User: The target is Protein required for attachment to host cells, from Bacillaceae.

Target sequence: MSFKKTLSVLENLYLQKPDKLLTVYLNTDRSDPDQQGGEWKIALKNGFNRLEEYLESTPEEKERLQAIRPKVENYVHSLERELPRSFIIFASADSGIWETFELQVPVETNFYWEENPHLDQLKSLHEEYPYTGLVLLQQNQIKILTSAFGEIQSSEFMEFDLETDDWRKHEGPHHSDASMGSGGGKANQQEEFESRLKANQQRWWKSLGSILDKKAADEKWERIVLVGDKEEAAVLEENMNKEVHETIGKNLLNENEHKVVEKLLA

Starting binder: DDGDEITADLSKFSRWLKPVDDGDDDDDDDTVIFYGIEKDTGKPYRIVLSDDDDDPTAYEVSQDEYDEVLARVRSR

Folding the sequences together gives this model.
């Protein structure tokens, strides 16, 4: 289920008392010095304890919160060995709502018990870390990443083959000898060869532009970021119908993908 | 056989139910099913969200079906 459709459901939820919606934002980022001692366990426990205290005068609501608590605690603890940086959890007892997000970006820990979900942090995080197409360009090679919430959703590597005049998908980041052979020869032949290479570059950009427009639609990109030579990125942008939101003049194609996303998008 | 399949406006529904947790059931990764009551008519609907479709679709269901889902959700 896409994020936007899940968010649309959440935005329209309004539960009838005594059924209410638990919203949990839980910071579990182990790179945070304040989390190294398992402080998220204490925060999780204290968050529920405080809600149960406030519900002492409304026992039907307290009963429903107590029914949800073990499910939430068990869920979070089940991921302790591969803890995300944060959790967002929406849960209800009578209506059976259960929506969870495991994110690679931090949240501010807060617990809410209301008729509707508390969406401010989730919406803010989506606005800050939208579904982004990150396109890394170097010569005849391209890497296409889809990222959201600090996480890589998909990765694709392509190389343009001058012999077939087409972009070819590769399964790995290995160097391949897919470039044309040597173009040595007499001066007239070299000038004609360079002219054909320039003509092939025009076809590269048109072909790639079409591929990226389709990828943006298929992956539901909300932002597009081009990374590479700025003049080449500008030419590629002219061949795209989708809006390019940023161009970064760096060569990052051979960098670790998680580091690239962290450096540019997180 | 379900009659008319219509585009659903989610703001028109209340008393939402999420069907029984099917964590081991993997019948459709890109489709989510909810139930709700249309505010204006009081009629129950099965609401389907799919990544293949831009808009949710809704199918009127019997009160018995809605009540069965409600009972199953509450028995967990």
């Amino acid at each position: 289920m896409s994020f936007k459709k899940t968010l649309s459901v959440l935005e329209n939820l309004y539960l009838q008392k005594p059924d209410k919606l638990l919203t949990v934002y839980l910071n579990t980022d182990r790179s945070d010095p304040d989390q190294q001692g398992g402080e998220w366990k204490i925060a999780l426990k204290n968050g529920f304890n405080r809600l149960e205290e406030y519900l002492e005068s409304t026992p039907e609501e307290k009963e429903r919160l107590q029914a949800i608590r073990p499910k939430v605690e068990n869920y979070v603890h089940s991921l302790e060995r591969e803890l995300p940086r944060s959790f967002i959890i929406f849960a209800s007892a009578d209506s059976g709502i259960w929506e969870t997000f495991e994110l690679q970006v931090p949240v501010e820990t807060n617990f809410y018990w209301e008729e509707n979900p508390h969406l401010d942090q989730l919406k803010s995080l989506h606005e800050e870390y939208p579904y982004t197409g990150l396109v890394l360009l170097q010569q005849n090679q391209i890497k296409i990443l889809t990222s959201a919430f600090g996480e890589i959703q998909s990765s694709e590597f392509m190389e343009f083959d001058l012999e077939t005049d087409d972009w070819r998908k590769h399964e790995g980041p290995h160097h391949s000898d897919a470039s044309m052979g040597s173009g040595g020869g007499k001066a007239n032949q070299q000038e004609e060869f360079e002219s054909r290479l320039k003509a092939n570059q025009q076809r590269w950009w048109k072909s790639l532009g079409s591929i990226l427009d389709k990828k943006a639609a298929d992956e539901k990109w909300e932002r597009i970021v081009l990374v590479g030579d700025k003049e080449e990125a500008a030419v590629l942008e002219e061949n795209m119908n989708k809006e390019v939101h940023e161009t970064i003049g760096k060569n990052l194609l051979n960098e670790n993908e998680h580091k690239v996303v962290e450096k540019l998008l997180a | 056989d379900d009659g008319d399949e219509i585009t659903a406006d989610l703001s028109k529904f209340s008393r939402w139910l999420k069907p029984v947790d099917d964590g081991d059931d993997d019948d459709d990764d890109d489709t989510v099913i909810f139930y709700g009551i249309e505010k204006d008519t009081g009629k129950p609907y099965r609401i389907v969200l799919s990544d293949d479709d831009d808009d949710p679709t809704a199918y009127e269901v019997s009160q018995d079906e809605y009540d069965e889902v409600l009972a199953r959700v509450r028995s967990r």

Model: All structures and outcomes here are model predictions, so experiments might show something different.

User: How does the binder fare with D52S/D53S/R74M?

Model: It ranks worse than the start, which remains the running best. The substitutions remove negative charges from a loop and a positive charge from the helix. Neither design is placed reliably on the target, so contacts cannot explain the drop.

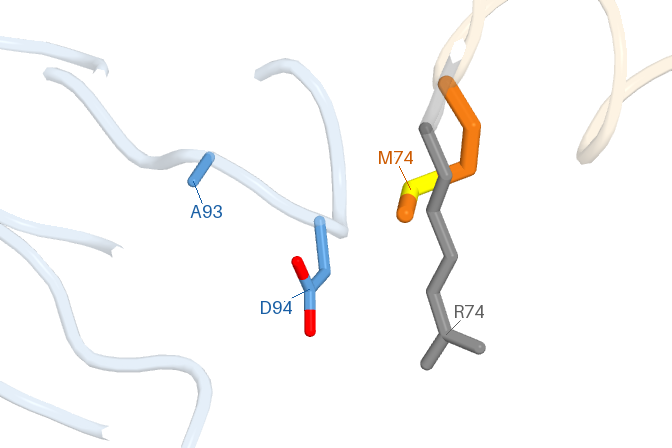
R74M near target A93 and D94, with the old side chain gray, the new one orange and target residues blue. These views use one predicted model apiece and draw its polar contacts as dashes; the discussion ignores those that don't recur across predictions.

User: What about D26E/D64E?

Model: The ranking is about the same, so the start stays. A loop aspartate and a helix aspartate each lengthen while keeping their charge, and the binder's placement remains uncertain.

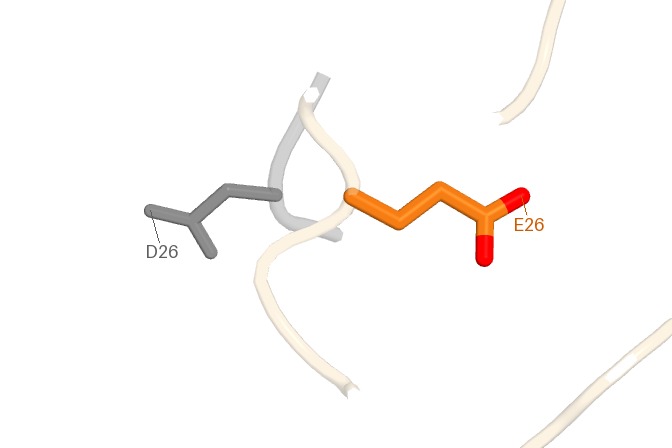
D26E, with no target residue close enough to draw.

User: And W16Y/S50D?

Model: This variant ranks worse. It shrinks an aromatic side chain in a loop and adds charge to the second strand, with no dependable pose to interpret.

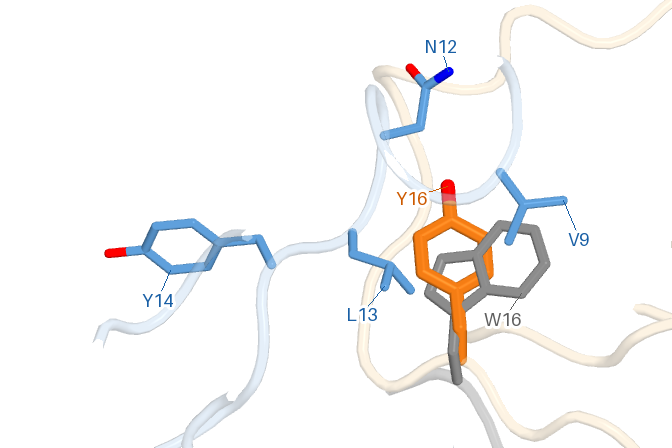
W16Y beside target V9, N12, L13 and Y14.

User: What does D30W/V32L do?

Model: It also ranks worse. A loop acid becomes a bulky aromatic and a hydrophobic residue in the first strand grows, but the docking stays unresolved.

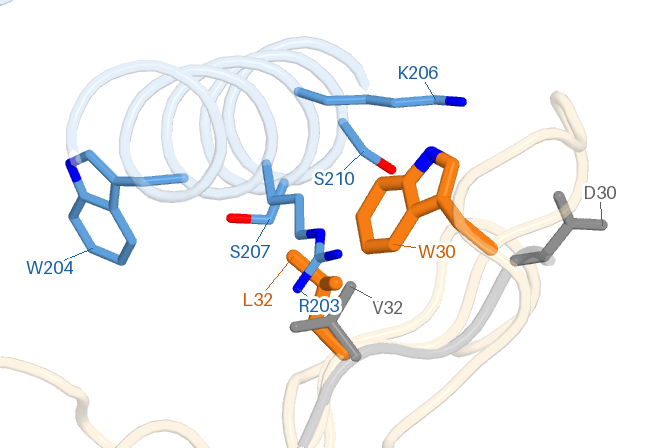
D30W/V32L near target R203, W204 and S207, with the old binder laid onto the new pose.

User: How about V32Q/L49M/S50D?

Model: Again, the variant ranks worse than the start. These strand substitutions add polarity at 32, flexibility at 49 and charge at 50. Without a trustworthy pose, the cause is unclear.

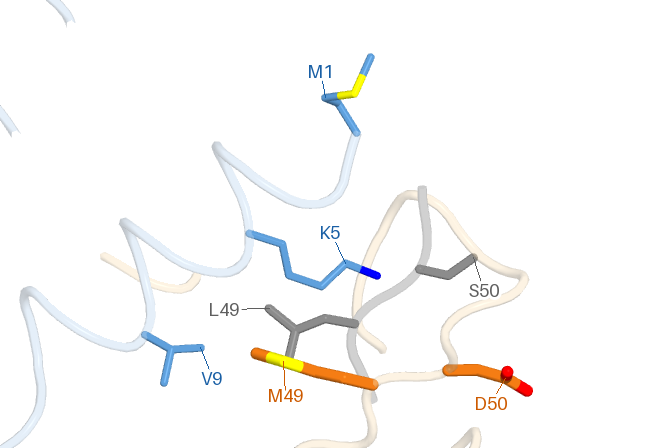
L49M/S50D beside target M1, K5 and V9.

User: What happens with R15N/D30N?

Model: It ranks better and becomes the running best. With both loop charges replaced by neutral amides, the binder has a defined pose: N30 hydrogen-bonds to target K220, and N15 grazes target Q16. Either substitution could be responsible.

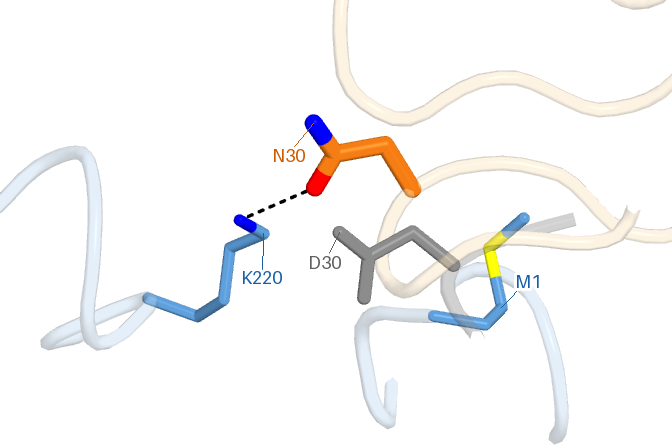
D30N beside target M1 and K220.

User: Building on that, what about S14M/E65R/L70Y?

Model: This ranks far better and is carried forward. Where loop residue S14 only brushed target Q16, M14 rests against target Y14. Binder N15 gains a backbone hydrogen bond with that tyrosine, W16 and K18 settle against target N12 and G96 respectively, and R76 is no longer near the like-charged target K71.

In the helix, position 65 makes no lasting contact before or after, and Y70 adds only a light touch on target Q16 to the one on D94. Methionine fitting against the aromatic ring is thus a plausible cause, though it is not isolated.

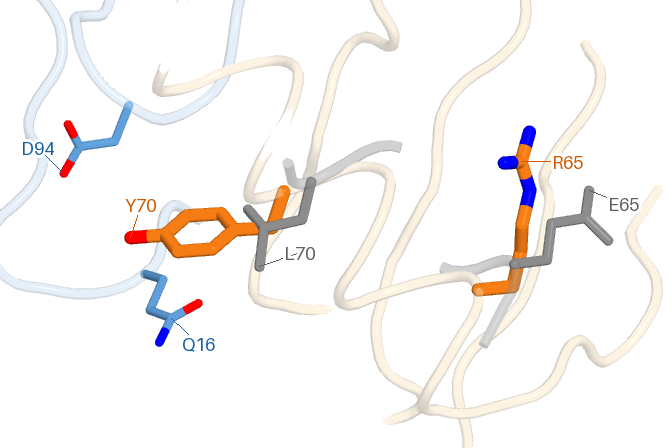
E65R/L70Y with target Q16 and D94.

User: How does L49I/S75A compare?

Model: It ranks better, making it the new running best. In the second strand, I49 keeps leucine's packing against target M1 and V9 and adds K5, although binder L10 loses target S8. Helix position 75 stays off the target. Isoleucine generally suits strands and alanine suits helices, so either may help.

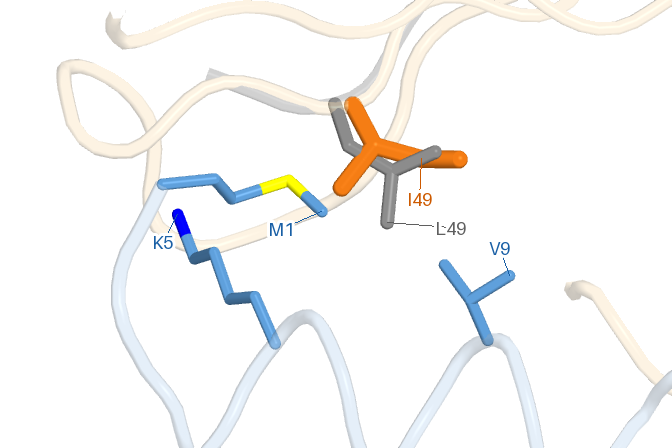
L49I among target M1, K5 and V9.

User: What about M14F/V73T?

Model: That ranks worse and is not kept. F14 still meets target Y14 and adds Q16, while helix residue T73 lies against target S95 as valine did. Binder N15 and W16 gain hydrogen bonds, but W16 and K39 stop packing against target Y14. The rigid phenyl ring may unsettle its neighbors.

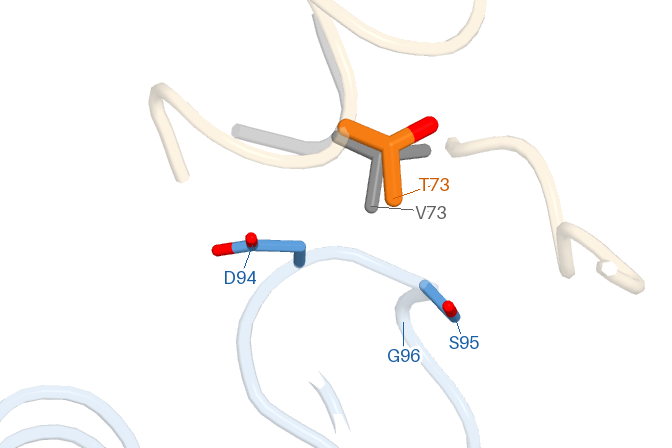
V73T beside target D94, S95 and G96.

User: And M14F/N15R?

Model: This pairing ranks far worse than the running best. F14 only skims target Y14 and Q16. R15 still lies against Q16 but loses asparagine's backbone bond to Y14, and binder W16 and K39 lose their hold on that tyrosine too. New contacts with target I97 and K5 apparently cannot compensate.

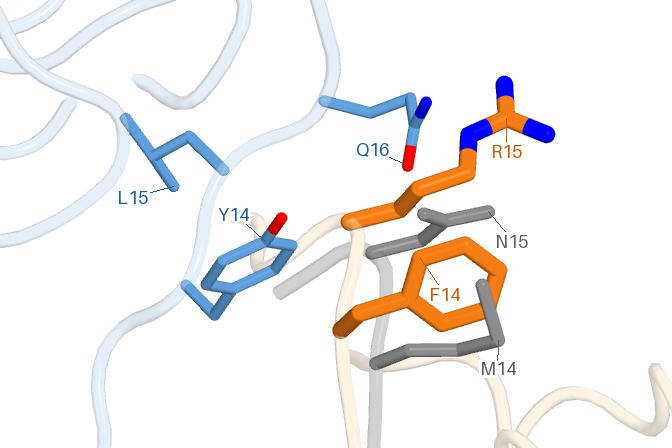
M14F/N15R beside target Y14, L15 and Q16.

User: What comes of N15T/W16I?

Model: The result ranks far worse. Binder W16 lay across target N12, L13 and Y14, whereas I16 merely grazes L13, S95 and I97. Both substituted positions lose their backbone bonds to target Y14, although binder K18 gains a salt bridge with target E99. These beta-branched side chains may distort the loop, and isoleucine lacks tryptophan's broad face.

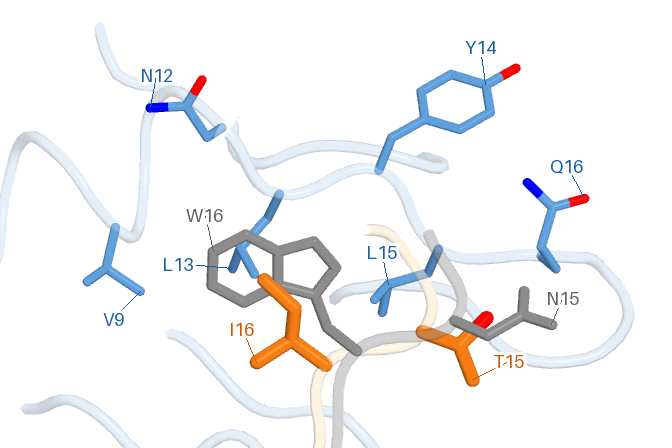
N15T/W16I with target N12, L13, Y14 and Q16.

User: How does N30R/S50G do?

Model: It ranks far worse. Loop residue 30 gives up its light contacts with target M1 and K220, and strand residue 50 loses its backbone hydrogen bond to target K5. Binder W16 also releases target N12 and Y14, despite new hydrogen bonds elsewhere. Arginine may be repelled by K220, or glycine may loosen the strand.

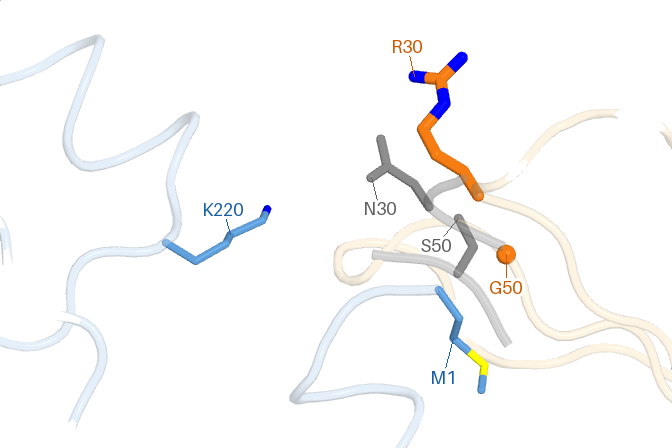
N30R/S50G with target M1 and K220.

User: What about L10F/K39R?

Model: These loop substitutions rank far worse. F10 trades leucine's contact with target N12 for K5, S8 and V9, while R39 leaves target Y14 and just reaches N12. Binder M14 loses its packing against Y14, and N15 and W16 their backbone bonds to it. The larger side chains may shift the binder, at a cost that Y70's new hydrogen bond to target D94 does not repay.

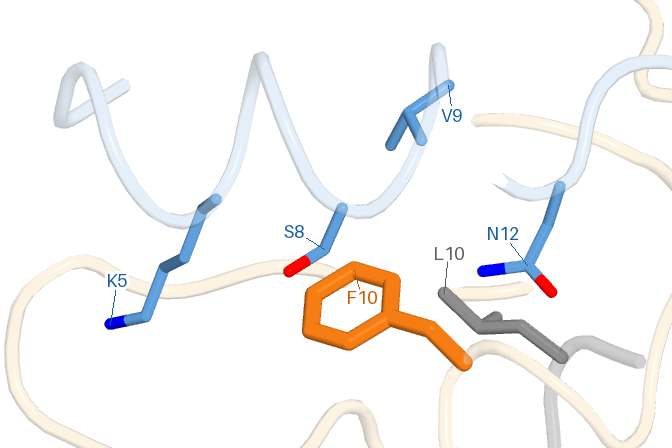
L10F beside target K5, S8, V9 and N12.

User: And I49Q/D51Y?

Model: The variant ranks far worse, and its placement becomes unreliable. In the running best, I49 covers target M1, K5 and V9, while loop residue D51 hydrogen-bonds to target S2 and forms a salt bridge with K220. Polar glutamine probably suits that patch poorly, and tyrosine cannot supply the charge.

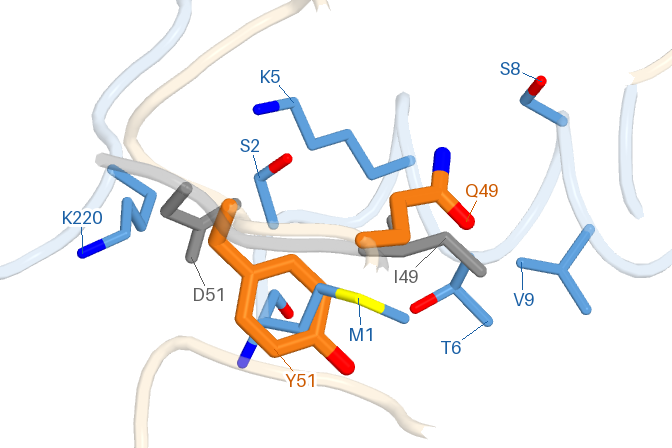
I49Q/D51Y laid onto the earlier design's pose, near target M1, S2, K5, V9 and K220.

User: What does D29Y/D51F give?

Model: It too ranks far worse, with no credible pose. Aromatics replace the loop acids D29, whose backbone bonded to that of target M1, and D51. Losing D51's polar network is a likely cause shared with the previous variant, though neither changes it alone.

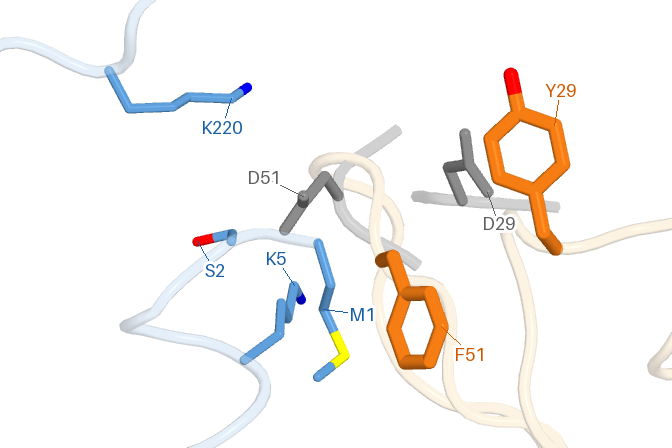
D29Y/D51F with target M1, S2, K5 and K220.

User: How about D4E/M14E/D29E?

Model: It ranks worse, leaving the running best unchanged. Loop position 4 stays off the target, and E29 preserves the backbone bond to target M1. E14 swaps methionine's packing against target Y14 for a hydrogen bond to Q16, and binder N15 and W16 lose their backbone bonds to Y14. A carboxylate seems a poorer partner for that ring.

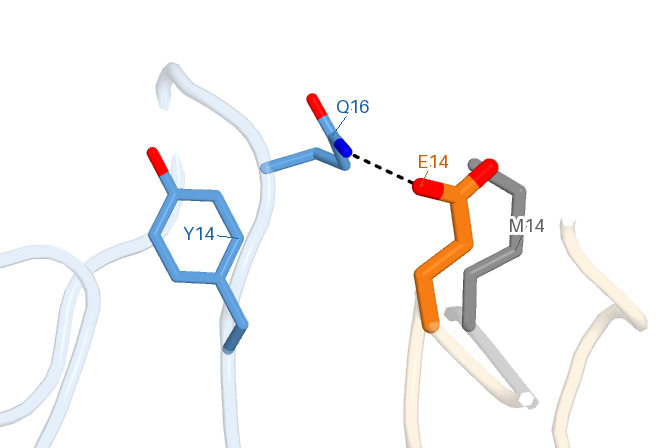
M14E beside target Y14 and Q16.

User: Which design is best overall?

Model: The one carrying S14M/R15N/D30N/L49I/E65R/L70Y/S75A. It ranks far better than the start and has a confidently predicted interface.

Final binder: DDGDEITADLSKFMNWLKPVDDGDDDDDDNTVIFYGIEKDTGKPYRIVISDDDDDPTAYEVSQDRYDEVYARVRAR

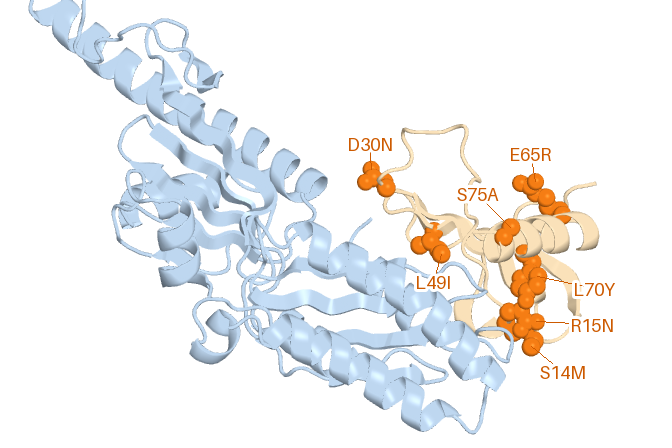
The final complex, with the target pale blue, the binder pale orange and side chains that differ from the start as orange spheres.

User: What does this target want from a binder?

Model: The predictions favor a loop that pairs its backbone with target Y14 and surrounds the ring: flexible, hydrophobic M14, small, polar N15 and broad, aromatic W16, supported by K39. They also favor hydrophobic binder residues V32, F34 and I49 over the patch formed by target M1 and V9, with a small acid at 51 for target S2 and K220. Binder K18 and V73 add contacts with target S95, and R74 forms a salt bridge with target D94.

Since the substitutions come in groups, individual preferences are inferences. The predictions disfavor variants with phenylalanine or glutamate at 14, arginine or threonine at 15, isoleucine at 16, glutamine at 49, glycine at 50, aromatics at 10, 29 or 51, or arginine at 30 or 39. Above all, they favor preserving the contacts around target Y14 and binder D51 over gaining new ones elsewhere.